# Nanobody variants against an SRPBCC family protein

The nanobody covered a patch of strands and adjoining loops on an SRPBCC family protein from Streptosporangiaceae. This surface was mostly charged, with aspartates and glutamates lying beside a group of basic side chains and a leucine.

Target sequence: MHDDLLRAVMAAASAFSEAGRDLYLDFHPDIRRWSPITDLVGKVRLGVSYTLPDGRELVCEVRLRPHGPAWTVDGTVDLDGEELLLLPEGPEDLLGHYTEQVLEPARRHLDEALRGLANPG

Starting nanobody: QVQLVESGGGMVQPGGSLRLSCAASGFTFEKRSMSWVRRAPGKGPEWVSTIRSNGVDTYYADSVKGRFTISRDNAKNTLYLQMNSLKPEDTALYYCARPLGYSFDDIEGAHWGQGTQVTVSS

Co-folded model of the target and the binder:
């Protein structure tokens, strides 16, 4: 991984951590916990997860995969395995944009999920 | 209740082809990634392939790239694996799997079917 991409990866990891902390505090105590996702072995996964009171996890993540001499990136927002947003695989320079795109809907999805728990049916 | 039922396994000669199917029920199939996992005799589970809910984004283990094709029919809640140019090392019990979400090539905690046997021998 070349230096420019590594810097972008560290910036994205920081963005996920900051967004995770901030949104968790806004929802306290309704979200059971939050966790950063940072996996750099073989492929790269960066993101944040939020654990709902019923144990489901909302996950906002980007993944980078080696593709010849370069890397590709995709993005996902997922609730307990249901894919709420899929960002298609593309060039590595989309990393910053995809990070913003998977983080942008997080508040809405947490609100909807928590509302569903308070009013089942 | 989640059910995954694999079919289409059998015995083939090296170089042959098989198409596996997996009928899924008990969950919202069209919104989830689905995977194939295999277990060779005396070995632990090995991730083979994953397809995202959109039916377009596909991923393969290096050992099967170019030979296997994953696909899905969301209207029929069915997952497929077309296996071409089969080799003896492809001999395994093949499972349809619903991954845990954010790490689809990590098979721990996935929900698995009963499997269908593929045997490749001369």
């Amino acid at each position: 991984m070349h230096d420019d991409l590594l810097r972008a990866v560290m910036a994205a990891a920081s963005a996920f951590s900051e967004a995770g902390r901030d949104l968790y505090l806004d929802f306290h105590p309704d979200i059971r916990r939050w966790s950063p996702i940072t996996d750099l072995v073989g492929k790269v996964r960066l993101g944040v997860s939020y654990t709902l009171p019923d144990g489901r996890e909302l996950v906002c993540e980007v993944r980078l995969r080696p593709h010849g001499p370069a890397w590709t990136v995709d993005g996902t927002v997922d609730l307990d395995g249901e894919e709420l947003l899929l960002l298609p695989e593309g060039p590595e320079d989309l990393l910053g944009h995809y990070t913003e795109q998977v983080l942008e809907p997080a508040r809405r999805h947490l609100d909807e999920a928590l509302r569903g728990l308070a009013n089942p049916g | 209740q989640v059910q995954l039922v694999e079919s289409g396994g059998g015995m083939v000669q090296p170089g042959g082809s098989l198409r596996l199917s997996c009928a899924a029920s008990g969950f919202t199939f069209e919104k989830r990634s689905m995977s194939w996992v295999r277990r060779a005799p005396g070995k632990g589970p090995e991730w083979v392939s994953t397809i995202r809910s959109n039916g377009v984004d596909t991923y393969y283990a290096d050992s099967v790239k170019g030979r296997f094709t994953i696909s899905r029919d969301n209207a029929k809640n069915t997952l497929y694996l077309q296996m071409n140019s089969l080799k003896p090392e492809d001999t395994a019990l093949y499972y349809c799997a619903r991954p845990l979400g954010y790490s689809f090539d990590d098979i721990e905690g996935a929900h698995w079917g009963q499997g269908t046997q593929v045997t490749v021998s001369s």

All structures and binding outcomes here were predicted in silico from a modelled interface, not measured. Numbering runs sequentially along each chain and follows no antibody scheme.

In the starting design, the first reference, CDR1 lay along target residues D80 to E83. CDR2 reached the target's D74, E83 and L86, while CDR3 met its K43, R45, V59 and R63.

## 1. G101H

G101H in CDR3 strengthened predicted binding and became the reference. Glycine had only grazed target D78 and G81, whereas histidine hydrogen-bonded to D78, probably giving that carboxylate a useful partner. Binder R52 also gained hydrogen bonds to the target backbone, although binder Y102 left target R45 and V59.

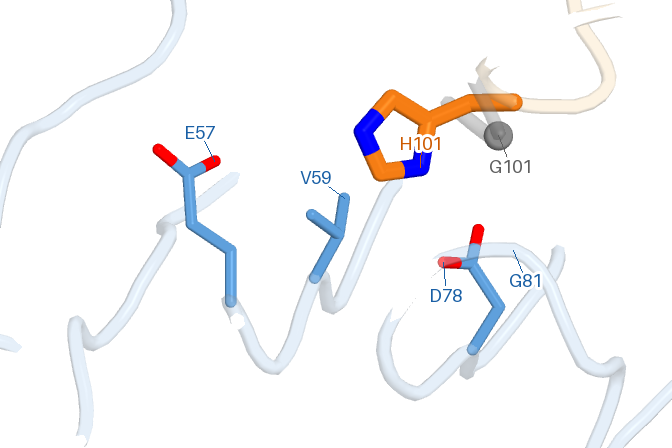
G101H with target E57, V59, D78 and G81, showing the old side chain in gray, the new one in orange and target residues in blue. Each close-up shows one of several predicted models, with close polar atoms joined by dashes; only those that persist from model to model count as bonds in the text.

## 2. S103R+D106E

With S103R+D106E in CDR3, predicted binding was much weaker. Serine had made little contact, but arginine lay against target R45, suggesting charge repulsion. Neither acid at binder position 106 held a steady contact, and the two swaps' effects were not separated.

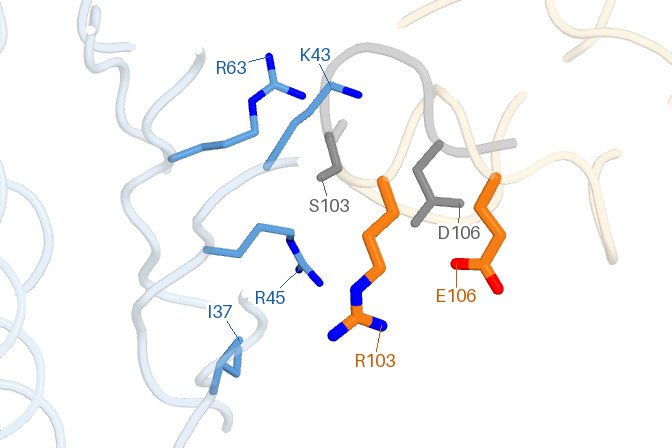
S103R+D106E with target I37, K43, R45 and R63.

## 3. L100Y+S103M

L100Y+S103M in CDR3 weakened predicted binding. Leucine had brushed target G81, and tyrosine found no lasting partner. Methionine settled against target K43 and R45, but binder F104 lost contact with target R65 and D74, which may have outweighed that gain.

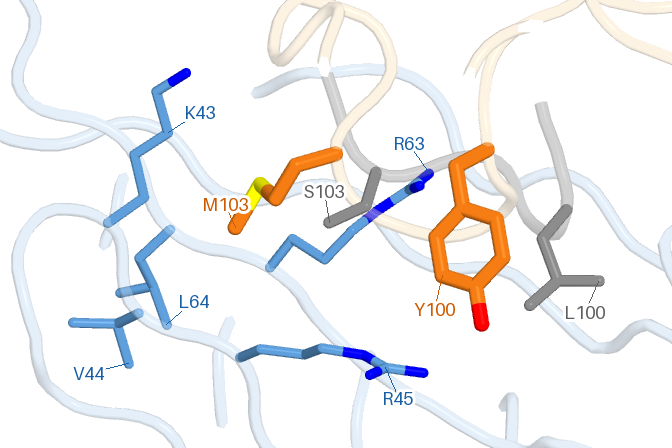
L100Y+S103M near target K43, R45 and R63.

## 4. T28N+Y102L

T28N+Y102L was predicted to bind more weakly than the reference. In CDR1, asparagine touched target E82 without threonine's hydrogen bond. In CDR3, leucine kept the backbone bond to target R63 but lost tyrosine's packing and its hydrogen bond to target D74. Either swap could have been responsible.

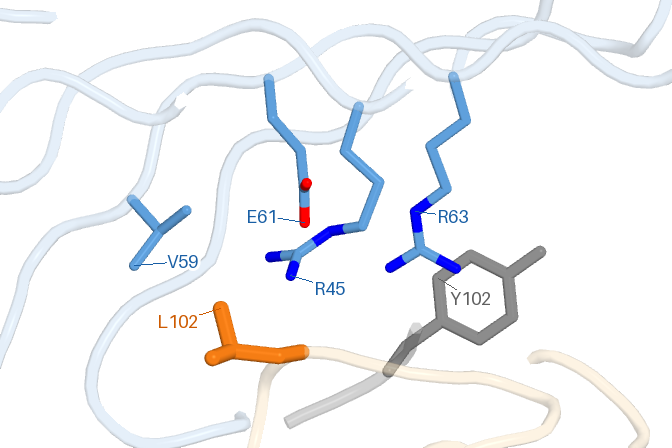
Y102L near target R45, V59, E61 and R63, with the old binder laid onto the new pose.

## 5. Y102S+F104Y

Predicted binding grew stronger with Y102S+F104Y, and both CDR3 swaps were carried forward. Serine kept the backbone bond to target R63 and traded contact with D74 for T76, D78 and a hydrogen bond to E83. A small hydroxyl side chain plausibly suited this acidic spot. Binder Y104 retained phenylalanine's packing against target K43, R63 and R65, though not D74. Neither swap could be credited alone.

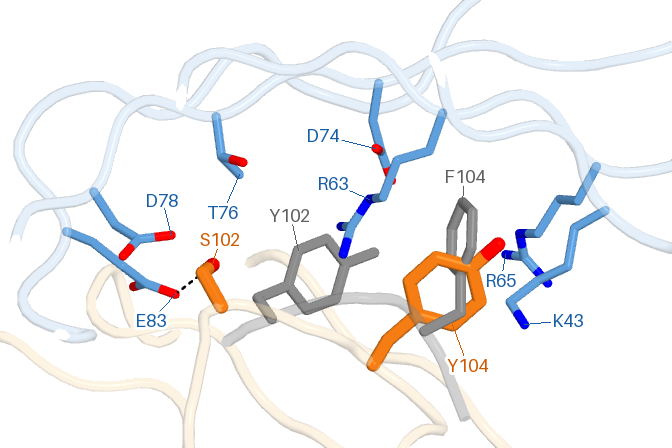
Y102S+F104Y among target K43, R63, R65, D74, T76, D78 and E83.

## 6. D105Y

D105Y in CDR3 gave weaker predicted binding. Tyrosine still rested against target K43 but could not replace aspartate's salt bridge, suggesting that the negative charge mattered.

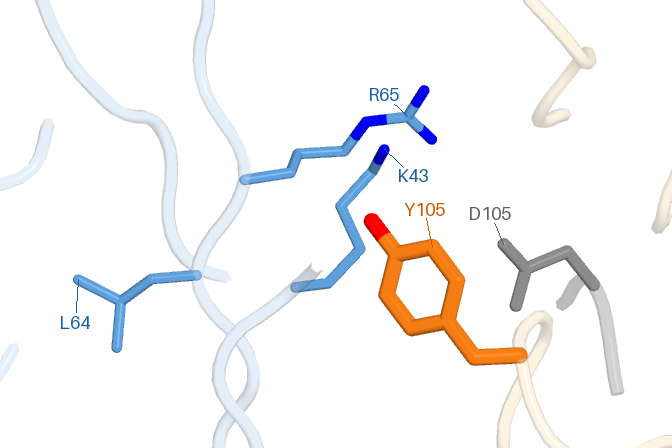
D105Y beside target K43, L64 and R65.

## 7. R52I+Y104W

R52I+Y104W made predicted binding far weaker. In the reference, CDR2's R52 formed a salt bridge with target D74 and bonded to the backbone of G75 and L87, which isoleucine's side chain cannot do. Tryptophan added bulk where binder Y104 had met target K43, R63 and R65. The variant could not be placed reliably, so the cause remained uncertain.

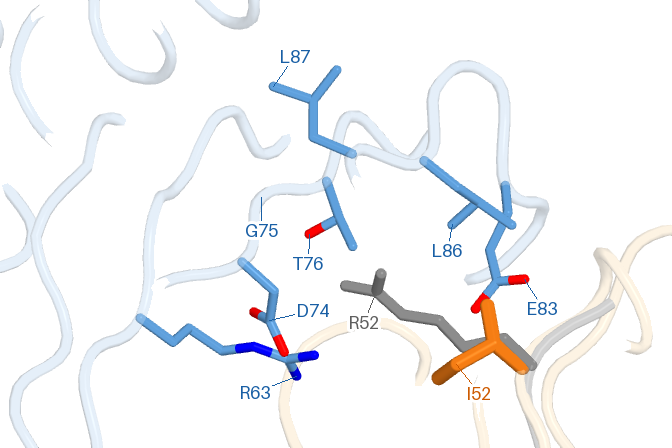
R52I laid onto the reference's pose, near target D74, G75, L86 and L87.

## 8. R52Y+L100K

R52Y+L100K gave stronger predicted binding and became the new reference. Tyrosine gave up arginine's salt bridge and backbone contacts and lay against target E83 and L86. It also removed a positive charge near target R63, which may have helped. Lysine, like leucine before it, only skimmed target D80 and G81, though its charge might have suited this acidic loop.

Elsewhere, binder Y59 moved its hydrogen bond from target D74 to the backbone of E89, and binder S102 gained a backbone bond to target D78. Each swap's share was unresolved.

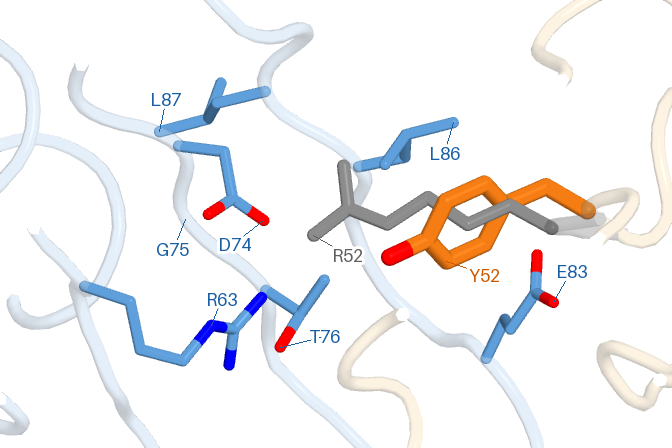
R52Y with target R63, D74, E83 and L86.

## 9. Y104F

Y104F sharply weakened predicted binding. In the reference, this CDR3 tyrosine hydrogen-bonded to target E89 and, through its backbone, to R65. Phenylalanine lost both bonds and lay against target R63 and R65, while binder D105 lost its salt bridge to R65. The hydroxyl appeared to help position the loop in this setting, and new bonds from binder Y52 did not make up for it.

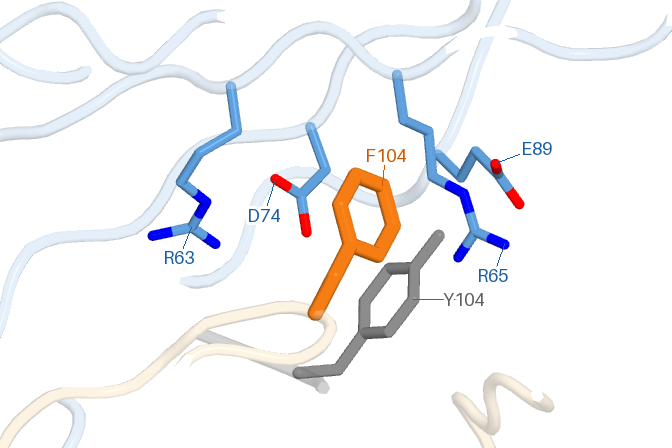
Y104F near target R63, R65, D74 and E89.

## 10. S53Y

Predicted binding was far weaker for S53Y in CDR2. Serine had held target E83 through both backbone and side chain. No dependable pose emerged for the variant, but an aromatic ring may have been too large for that close arrangement.

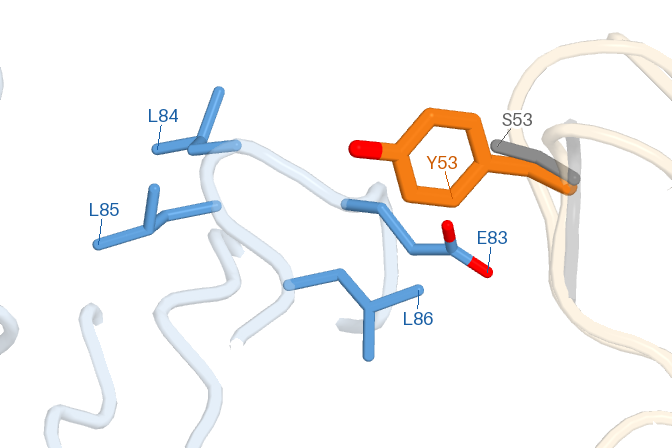
S53Y laid onto the reference's pose, beside target E83 to L86.

## 11. S33A+D57T

S33A+D57T led to weaker predicted binding. Alanine in CDR1 kept the backbone bond to target E83, and threonine in CDR2 still touched target L86, so the local contacts did not explain the result. Farther off, binder Y59 lost its bond to target E89, and binder K65 came close to the like-charged target R65.

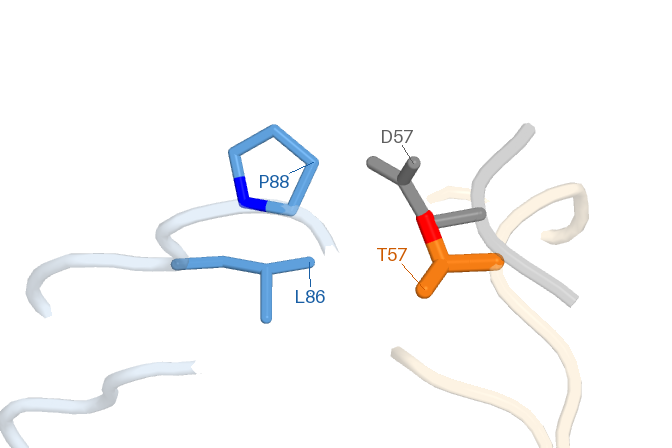
D57T with target L86 and P88.

## 12. S33R

S33R in CDR1 left predicted binding much weaker. Serine's backbone had bonded to target E83, and the variant's placement was too uncertain to assign contacts. Despite the acidic surroundings, arginine may simply have lacked room.

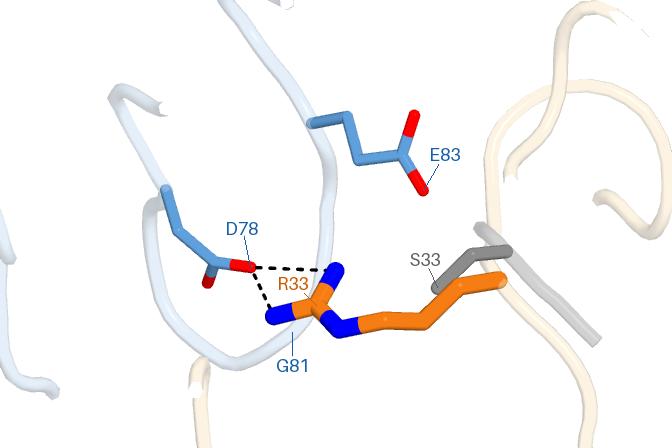
S33R near target D78, G81 and E83.

## 13. S102F+D105L

S102F+D105L in CDR3 greatly weakened predicted binding. Serine had been hydrogen-bonded to target R63, T76, D78 and G81, mostly through its backbone, and aspartate had formed salt bridges with target K43 and R65. Without a trustworthy pose, crowding and loss of charge both remained plausible causes.

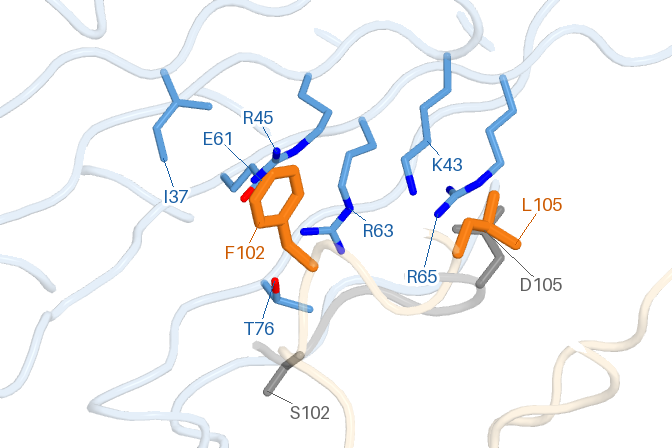
S102F+D105L laid onto the reference's pose, near target K43, R63, R65 and T76.

## 14. Y104R+D106E

For Y104R+D106E in CDR3, predicted binding was weaker. Arginine formed a salt bridge with target E89, and glutamate formed one with target K43, which aspartate had scarcely reached. However, arginine lost tyrosine's backbone bond to target R65 and put a like charge beside it, perhaps outweighing the new bridges.

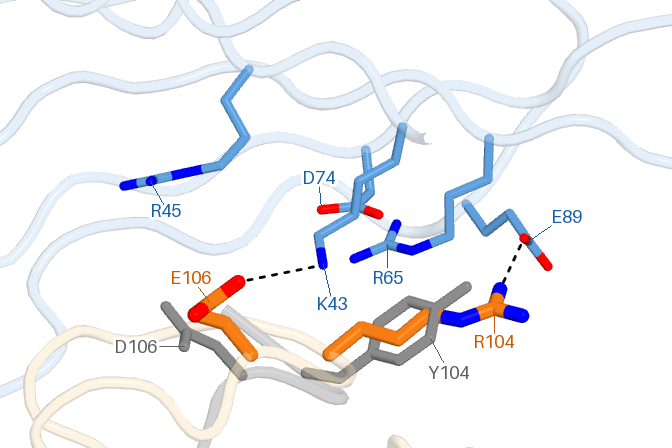
Y104R+D106E with target K43, R65 and E89.

## 15. Y52S

Y52S in CDR2 was predicted to bind far more weakly. Serine hardly reached target E83 and lost tyrosine's contact with L86. Binder S33 and Y59 also lost their bonds to target E83 and E89, respectively, suggesting that the large side chain had supported its neighbours.

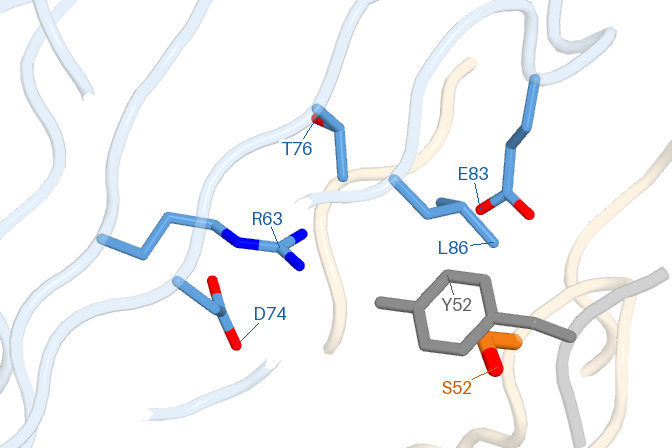
Y52S among target R63, D74, T76, E83 and L86.

## The best design and what the predictions favored

Variant 8 ranked best overall. It carried R52Y+L100K+G101H+Y102S+F104Y, and its predicted binding was far stronger than the starting design's, with a confidently modelled interface.

Final nanobody: QVQLVESGGGMVQPGGSLRLSCAASGFTFEKRSMSWVRRAPGKGPEWVSTIYSNGVDTYYADSVKGRFTISRDNAKNTLYLQMNSLKPEDTALYYCARPKHSSYDDIEGAHWGQGTQVTVSS

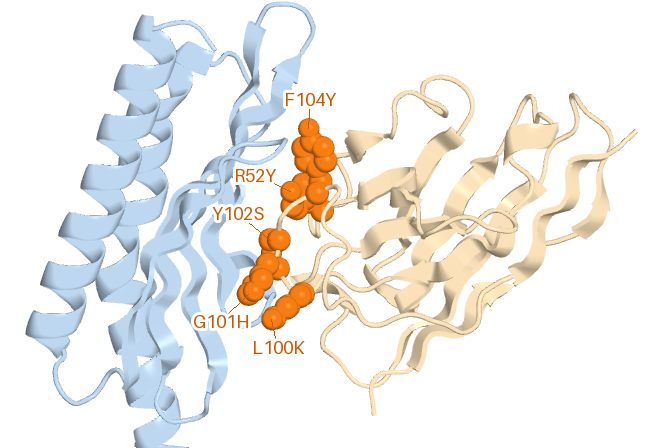
The final complex, with the target in pale blue, the binder in pale orange and side chains that differ from the start as orange spheres.

Around target E83, the predictions favored backbone hydrogen bonds from binder K31, S33 and S53, with small serines at 33 and 53. Beside them, binder position 52 did best with a large side chain, a tyrosine covering target E83 and L86.

In CDR3, they favored polar groups matched to individual target residues: histidine at 101 for D78, serine at 102 near T76 and D78, tyrosine at 104 spanning R65 and E89, and aspartate at 105 for K43 and R65.

The predictions disfavored bulk at binder positions 33 and 53, a small residue at 52, and loss of the hydroxyl at 104 or the charge at 105. Paired swaps also argued, less firmly, against hydrophobic residues at 102 and against arginine at 103 or 104, where it faced the target's own arginines.